The target is an SRPBCC domain-containing protein.

Target sequence: MELYTEIQINATPERLWRILTDFASYPQWNPFIRRASGKPEKGEQLEVYLQPEGAGGMTFQPRVLKAEPGRELRWRGHLLIPGLFDGEHIFIIEPLVAGGVRFIQREIVTGLLVPLFAQ

Starting minibinder sequence: MSFEEMKELAKYLYEKSEEYARKDNSKEAKRVAFLYHVLYLALLFLITFSSIAEALAERIDEEEQ

Predicted structure:
């Protein structure tokens, strides 16, 4: 199962990269992330606490697969145990000739639970 | 399924998990509660990370004003 989002953002690739990789600031702008930490470096393990208002939360510990400044951030993690519900998240920053960037987000989800959501 | 439909489904799954967790101490009720909770967590995972692009764009637009 793959989720794809593309959006144009009026920012330089460098500025977008700095915001995207400032994990500690995610709670300031993402309503579902209460805490995030880690380094945007290949092989590093991040810690992200997800919780919507009024419900239970979870800790997610993805590993960074790729971190090319101003170009691509990629991480991968799983729910509970590997193979149950595994997510690879890919963020691509493409500069536009007229200025700004095309920000692409791909989410590739695999595992035993996926058929329940793919319909 | 839209982002809003995912959020509504997540709320439903969470509420059902809580309902069965309180129903009684039977092993069957606990298994049903656990199944709803796992589905809720999977959907929370999808909702949270699918929200990043638009939330980030809005943060940047607010700084430009």
């Amino acid at each position: 199962m793959e989720l794809y989002t593309e959006i144009q953002i009026n920012a330089t690739p460098e500025r977008l990269w700095r915001i995207l990789t400032d994990f500690a600031s995610y709670p300031q702008w993402n309503p579902f992330i209460r805490r995030a930490s880690g380094k945007p470096e290949k092989g590093e393990q991040l810690e992200v606490y997800l919780q919507p208002e009024g419900a239970g939360g979870m800790t997610f510990q993805p590993r960074v697969l790729k971190a090319e400044p101003g170009r691509e951030l990629r991480w991968r993690g799983h729910l509970l145990i590997p193979g149950l519900f595994d997510g690879e998240h890919i963020f691509i920053i493409e500069p536009l000739v007229a200025g700004g960037v095309r920000f692409i987000q791909r989410e590739i989800v695999t595992g035993l639970l996926v058929p329940l959501f793919a319909q | 399924m839209s982002f809003e439909e995912m959020k509504e489904l997540a709320k439903y799954l969470y509420e059902k998990s809580e309902e069965y967790a309180r129903k009684d101490n039977s092993k069957e009720a606990k298994r049903v509660a656990f199944l709803y909770h796992v589905l809720y967590l999977a959907l929370l995972f999808l909702i949270t990370f699918s929200s990043i692009a638009e939330a980030l764009a809005e943060r940047i637009d607010e700084e430009e004003q």

All structures and binding outcomes here are computed predictions, not measurements.

## Trial 1: A42F

Binder Ala42, in the second helix, rests against target Phe85 and Phe117. Introducing A42F is predicted to lower binding. The ring adds target Met1 and Val109, but binder Leu41, Leu43 and Leu46 each lose a contact, so the extra bulk probably disturbs the packing around it.

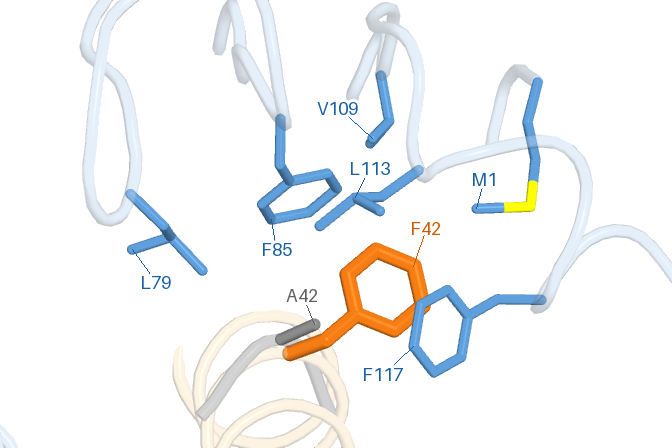
A42F, with the old side chain gray, the new one orange and target residues, including Phe85 and Phe117, blue. The close-ups each come from a single predicted structure, whose polar contacts are dashed; some don't hold up in repeat predictions, and the text doesn't count them.

## Trial 2: Y40A and E64K

Binder Tyr40 lies against target Gly56 and hydrogen-bonds to its backbone, while binder Glu64 forms a salt bridge with target Arg15. The modeled complex suggests that the pair loosens binding greatly. Ala40 has no lasting contact. Lys64 bonds to the backbone of target Asn10 but puts positive charge near Arg15. Either change could be costly.

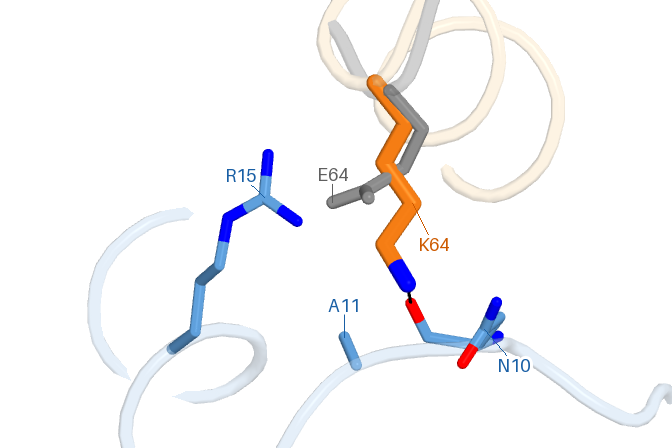
E64K with target Asn10, Ala11 and Arg15.

## Trial 3: E54W

Binder Glu54 only grazes target Ile7. Think of E54W as a predicted downgrade to binding. Tryptophan finds no steady partner, so it may simply leave a greasy ring exposed; the contacts offer no firmer explanation.

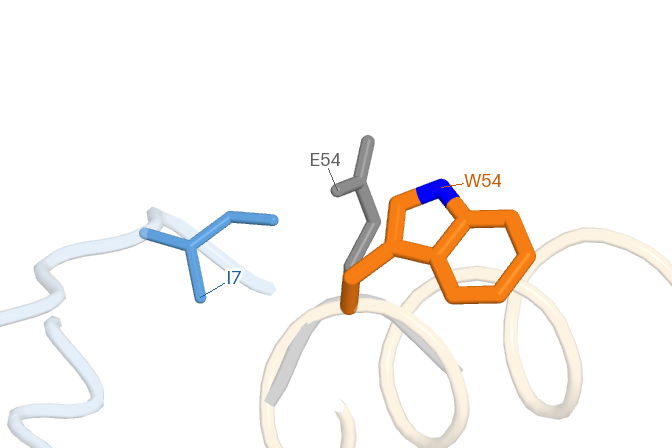
E54W with target Ile7.

## Trial 4: L39K

Binder Leu39 sits against target Phe117. Once L39K is made, the binder is expected to grip more loosely than the running best. Lysine still reaches Phe117, but binder Leu43 loses its contact there. A charged tip probably suits this nonpolar patch poorly.

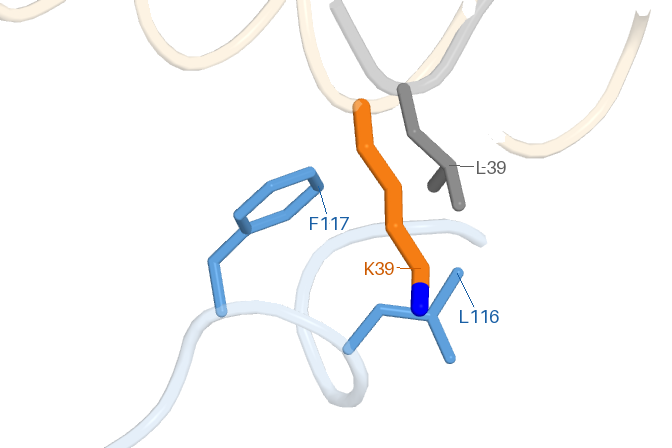
L39K with target Leu116 and Phe117.

## Trial 5: L41F

Binder Leu41 touches target Met58 and Leu79. The L41F variant has weaker predicted binding than the running best. Phenylalanine keeps both partners and adds target Gly57, so the contacts do not explain the decline.

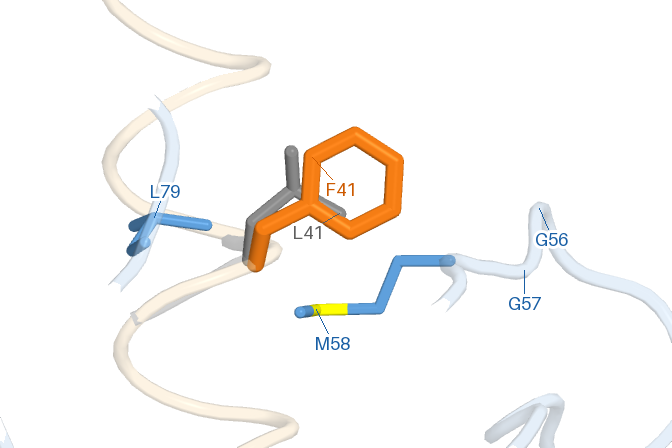
L41F with target Gly57, Met58 and Leu79.

## Trial 6: F49Y and L56K

Binder Phe49 nestles among target Leu50, Phe60, Trp75 and His89, and its backbone bonds to target Gln105. Binder Leu56 meets target Leu16, Ile19, Trp29 and Phe103. Introducing both edits is predicted to lower binding sharply. No reliable placement of the binder emerges. Burying a hydroxyl or a charge in these largely nonpolar sites could be responsible.

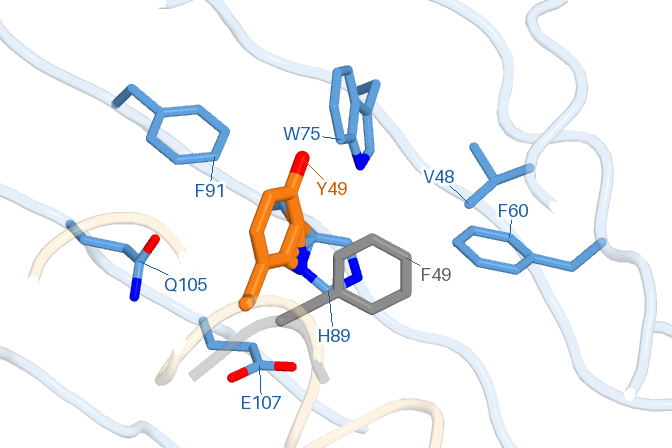
F49Y with target Phe60, Trp75 and His89.

## Trial 7: Y14H and I47N

Binder Tyr14, in the first helix, covers target loop residues Ala55 and Gly56; binder Ile47 leans on target Phe32. The modeled complex suggests that these edits loosen binding severely. The binder's position is too uncertain to read contacts from. Both replacements are more polar, so lost hydrophobic packing is a plausible cause.

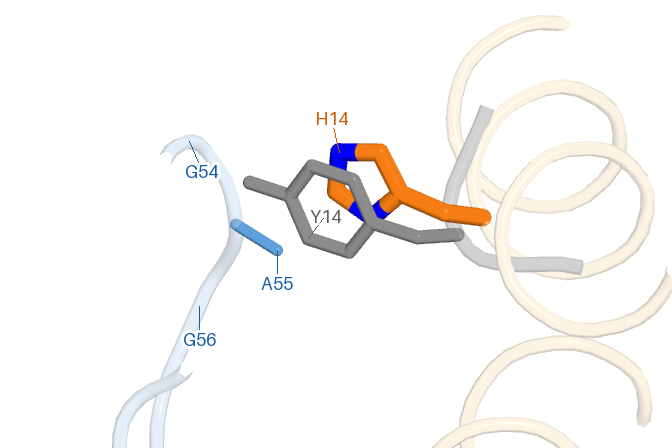
Y14H with target Gly54, Ala55 and Gly56.

## Trial 8: L41H, A42L and E63L

Binder Leu41 touches target Met58 and Leu79, binder Ala42 meets target Phe85 and Phe117, and binder Glu63 pairs with target Arg15. Think of this combination as a large predicted downgrade.

His41 bonds to the backbone of target Gly57 but gives up Leu79. Leu42 adds target Leu79 and Leu113, while Leu63 forfeits the salt bridge. Crowding at 42 would echo A42F, though no edit can be singled out.

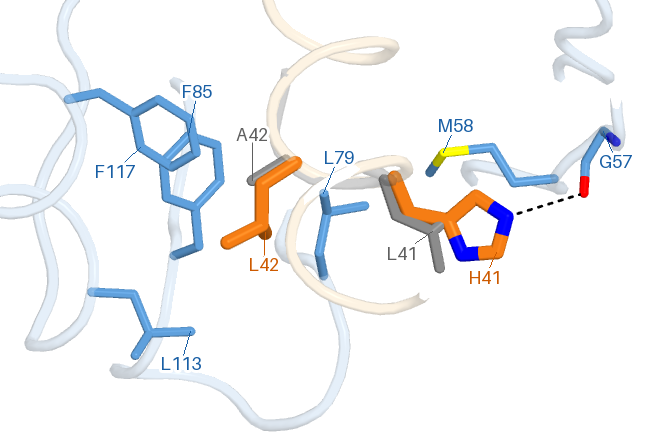
A42L and L41H with target Gly57, Met58, Leu79, Phe85 and Phe117.

## Trial 9: K7E, V38I and R59E

Binder Lys7 brushes target Phe32, binder Val38 contacts target Leu80, and binder Arg59 lies on target Trp29. Once these edits are made, the modeled grip is looser than that of the running best.

Ile38 adds target Met58, and Glu59 trades Trp29 for a salt bridge with target Arg15. Glu7 has no stable partner, and binder Phe3 and Ser51 also leave Phe32. The gains perhaps fail to repay the lost aromatic contacts.

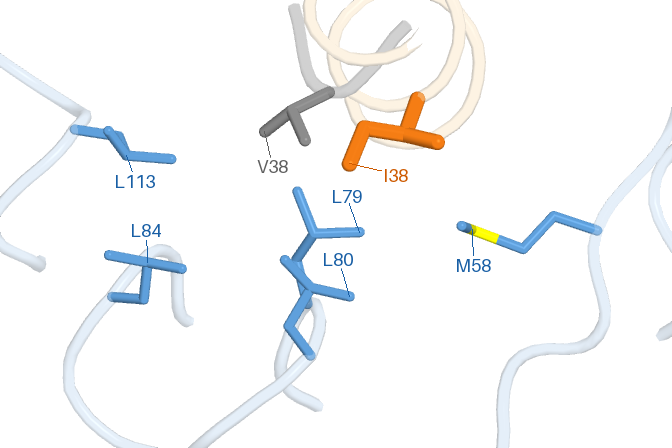
V38I with target Met58 and Leu80.

## Trial 10: Y40L and R59F

Binder Tyr40 hydrogen-bonds to the backbone of target Gly56, and binder Arg59 rests on target Trp29. This variant's predicted binding is far weaker than that of the running best.

Phe59 spreads across target Ile19, Gln28 and Trp29, while Leu40 touches target Ala55 and loses the hydrogen bond. Both trials that remove Tyr40 fare badly, hinting that it anchors this loop, although neither isolates it.

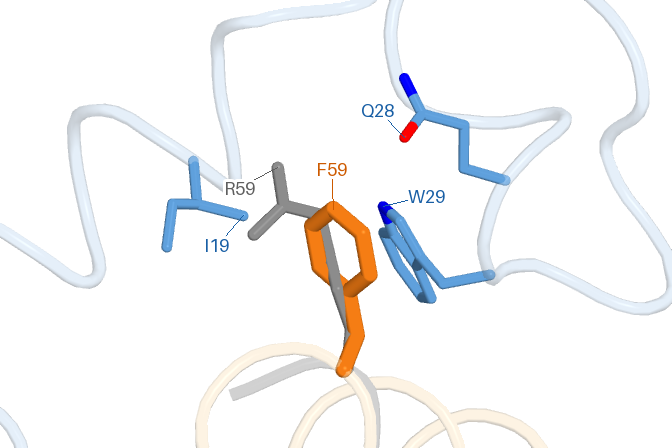
R59F with target Ile19, Gln28 and Trp29.

## Trial 11: F49L, E54K and E64K

Binder Phe49 occupies the pocket around target Trp75 and His89, binder Glu54 skims target Ile7, and binder Glu64 pairs with target Arg15. Introducing these edits is predicted to lower binding.

Leu49 keeps target Phe60, His89 and the backbone bond to Gln105, but loses Leu50 and Trp75. Lys54 still skims Ile7, and Lys64 again swaps the salt bridge for the backbone of target Asn10. The lost charge pair is one possible cause.

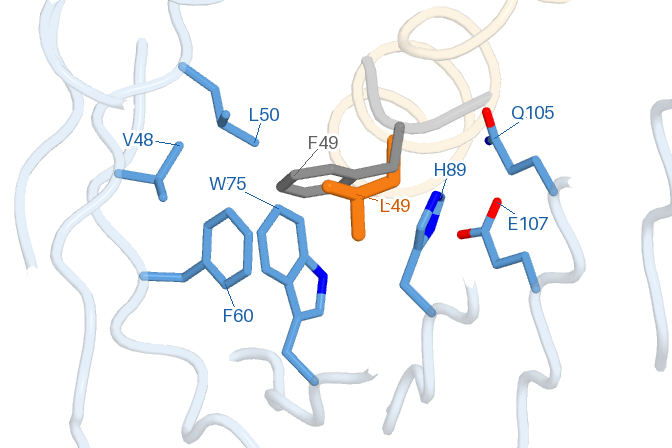
F49L with target Leu50, Phe60, Trp75 and His89.

## Trial 12: L46W

Binder Leu46 contacts target Met1 and Phe85. The modeled complex suggests that L46W loosens binding. Tryptophan adds target Leu3, Val109 and Phe117, but binder Phe49 loses target Phe60 and binder Ser51 loses its hydrogen bond to target Asn30. The large ring may nudge the helix out of place.

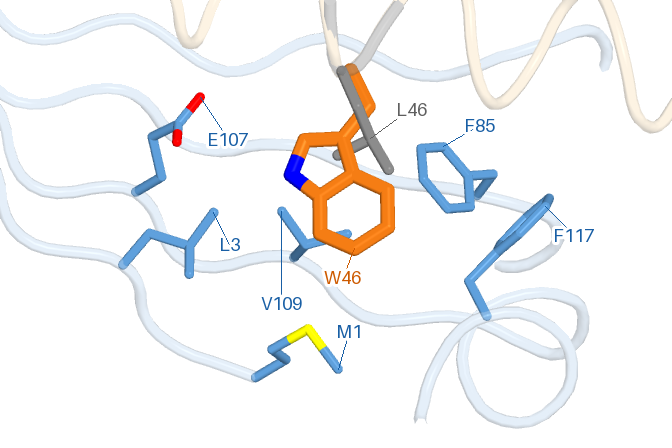
L46W with target Met1, Leu3, Phe85, Val109 and Phe117.

## Trial 13: Y14L

Binder Tyr14 lies over target Ala55 and Gly56. Think of Y14L as a downgrade to predicted binding. Leucine reaches only Ala55, and binder Tyr40 stops packing against Gly56. A broad ring at 14 seems to help seat both residues on this loop.

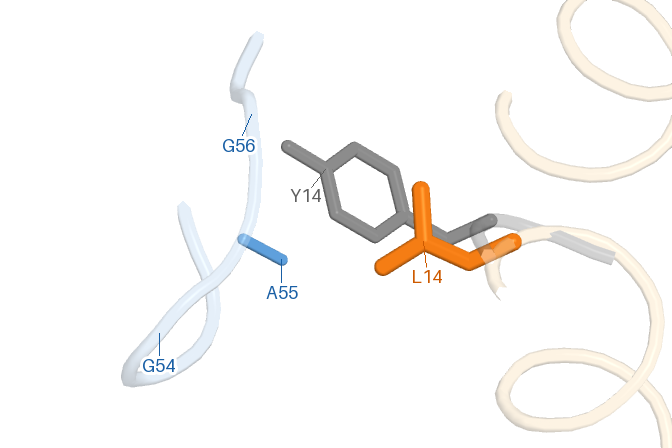
Y14L with target Gly54, Ala55 and Gly56.

## Trial 14: L39I, F45M and R59K

Binder Leu39 touches target Phe117; binder Phe45 meets target Phe60, Phe85, Gly87 and His89; binder Arg59 rests on target Trp29. Once these edits are made, the binder is predicted to grip more tightly, and all three enter the new running best.

Ile39 adds target Leu116, and Lys59 adds target Ile19. Met45 keeps Phe60 and Phe85 while exchanging Gly87 and His89 for target Met58 and Leu79. Flexible methionine may fit this hollow more easily than a rigid ring, but the credit cannot be divided.

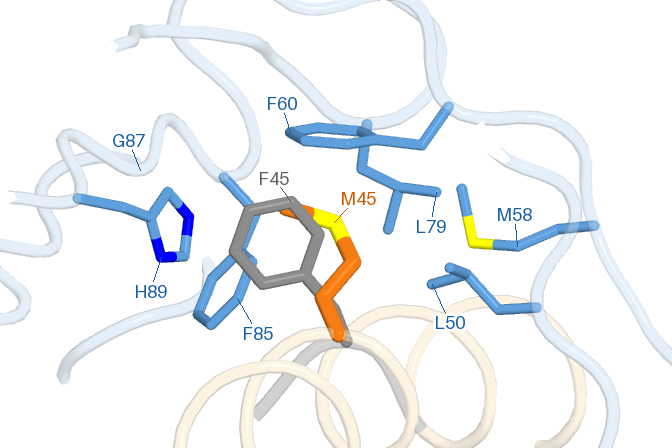
F45M with target Met58, Phe60, Leu79 and Phe85.

## Trial 15: E63I

Binder Glu63 forms a salt bridge with target Arg15. The E63I variant's computed binding is on par with that of the running best, which stays unchanged. Isoleucine lies against Arg15 instead, and binder Lys59 loses target Ile19. This salt bridge appears dispensable, perhaps because binder Glu64 also pairs with Arg15.

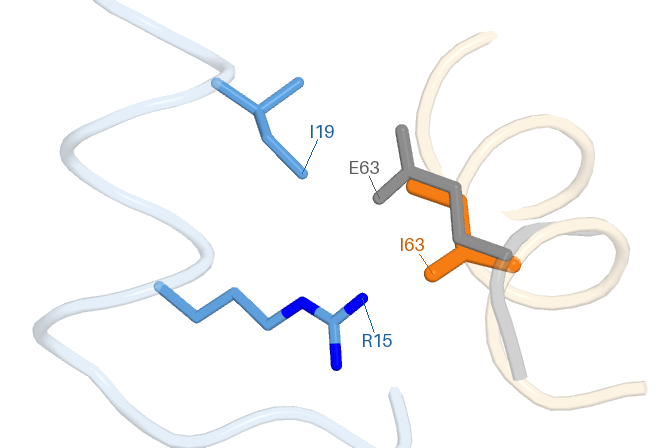
E63I with target Arg15 and Ile19.

## Trial 16: F49G

Binder Phe49 packs among target Leu50, Phe60, Trp75 and His89. Introducing F49G is predicted to raise binding, and the edit is carried forward.

Glycine makes only glancing contact with target His89, Phe91, Gln105 and Glu107. Nearby, binder Leu44 trades target Leu50 for Phe32 and Met58, and binder Met45 gains target His78. Removing the ring may let the helix settle differently, despite glycine's usual cost to helix stability. The earlier tyrosine and leucine kept substantial bulk here, and came with other edits.

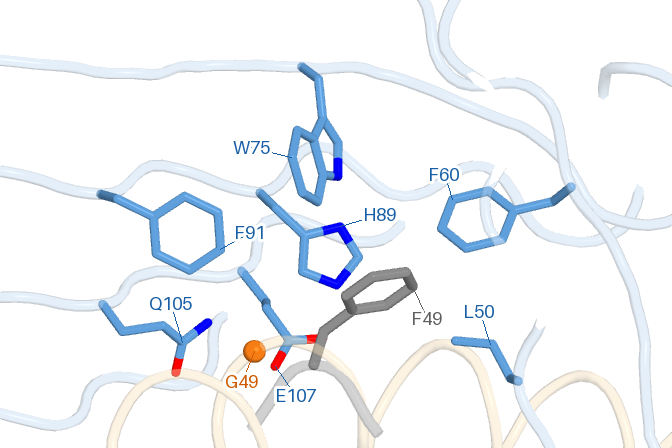
F49G with target Leu50, Phe60, Trp75 and His89.

## Trial 17: L41Q, L43M and A53V

Binder Leu41 contacts target Met58 and Leu79, binder Leu43 touches target Phe117, and binder Ala53 meets target Phe103. The modeled complex suggests that these edits leave binding about the same, so none is kept.

Gln41 and Met43 retain the old partners. Val53 adds target Ile7 and Gln105, while binder Ala57 loses target Ile7 and Ile9. Gains and losses may cancel.

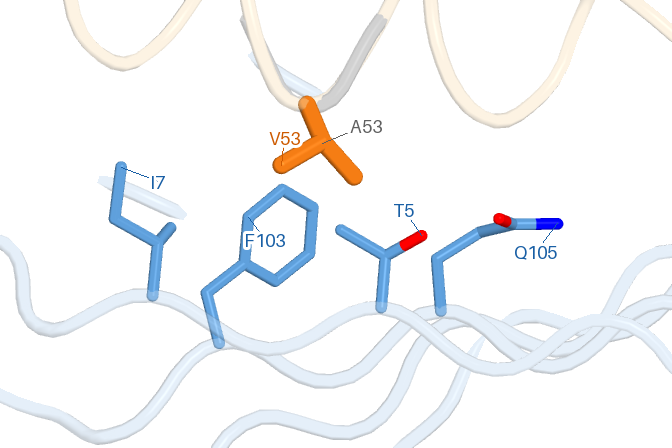
A53V with target Ile7, Phe103 and Gln105.

## Trial 18: T48I and E62R

In the running best, binder Thr48 touches target His89, and binder Glu62 has no persistent target contact. Think of this pair as a predicted upgrade to binding; both edits are kept.

Ile48 adds target Leu50 and Phe60, former partners of binder Phe49, while Arg62 remains without a partner. Isoleucine plausibly refills part of the vacated pocket, though an indirect contribution from Arg62 cannot be excluded.

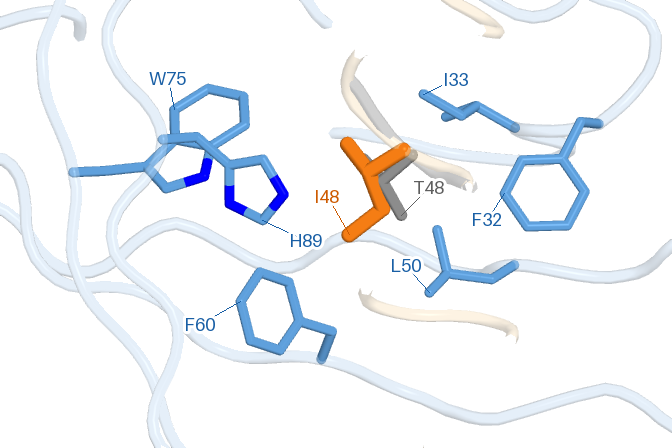
T48I with target Leu50, Phe60 and His89.

## The overall best design

The best design carries L39I, F45M, T48I, F49G, R59K and E62R. Its predicted binding is far better than the starting design's, and its interface is modeled with confidence.

Final sequence: MSFEEMKELAKYLYEKSEEYARKDNSKEAKRVAFLYHVIYLALLMLIIGSSIAEALAEKIDREEQ

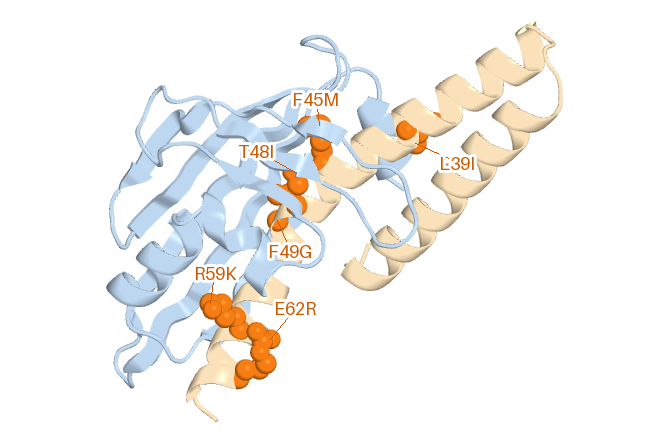
The final complex, with the target pale blue, the binder pale orange and side chains that differ from the start as orange spheres.

## What this target wants

The predictions favor a long binder helix with a closely fitted nonpolar face. At one end, binder Ile39, a small Ala42, Leu43 and Leu46 gather around target Phe117. In the middle, the favored combination is flexible Met45, branched Ile48 and minimal Gly49, near target Phe60 and His89. Binder Ile47 covers target Phe32, and farther along, binder Ile52, Leu56 and Ile60 continue the hydrophobic stripe past target Trp75, Trp29 and Ile19.

At the edges, the models favor binder Tyr14 and Tyr40 against the target's Gly56 loop, binder Lys59 beside target Trp29, and an acidic residue at 64 facing target Arg15. Position 63 tolerates isoleucine. Support for Tyr40, Lys59 and Glu64 comes only from combined edits.

The predictions disfavor large rings at binder positions 41, 42, 46 and 54, lysine at 39 and, less certainly, polar replacements at 47 and 56. On this surface, a side chain that touches more of the target often fits less well overall.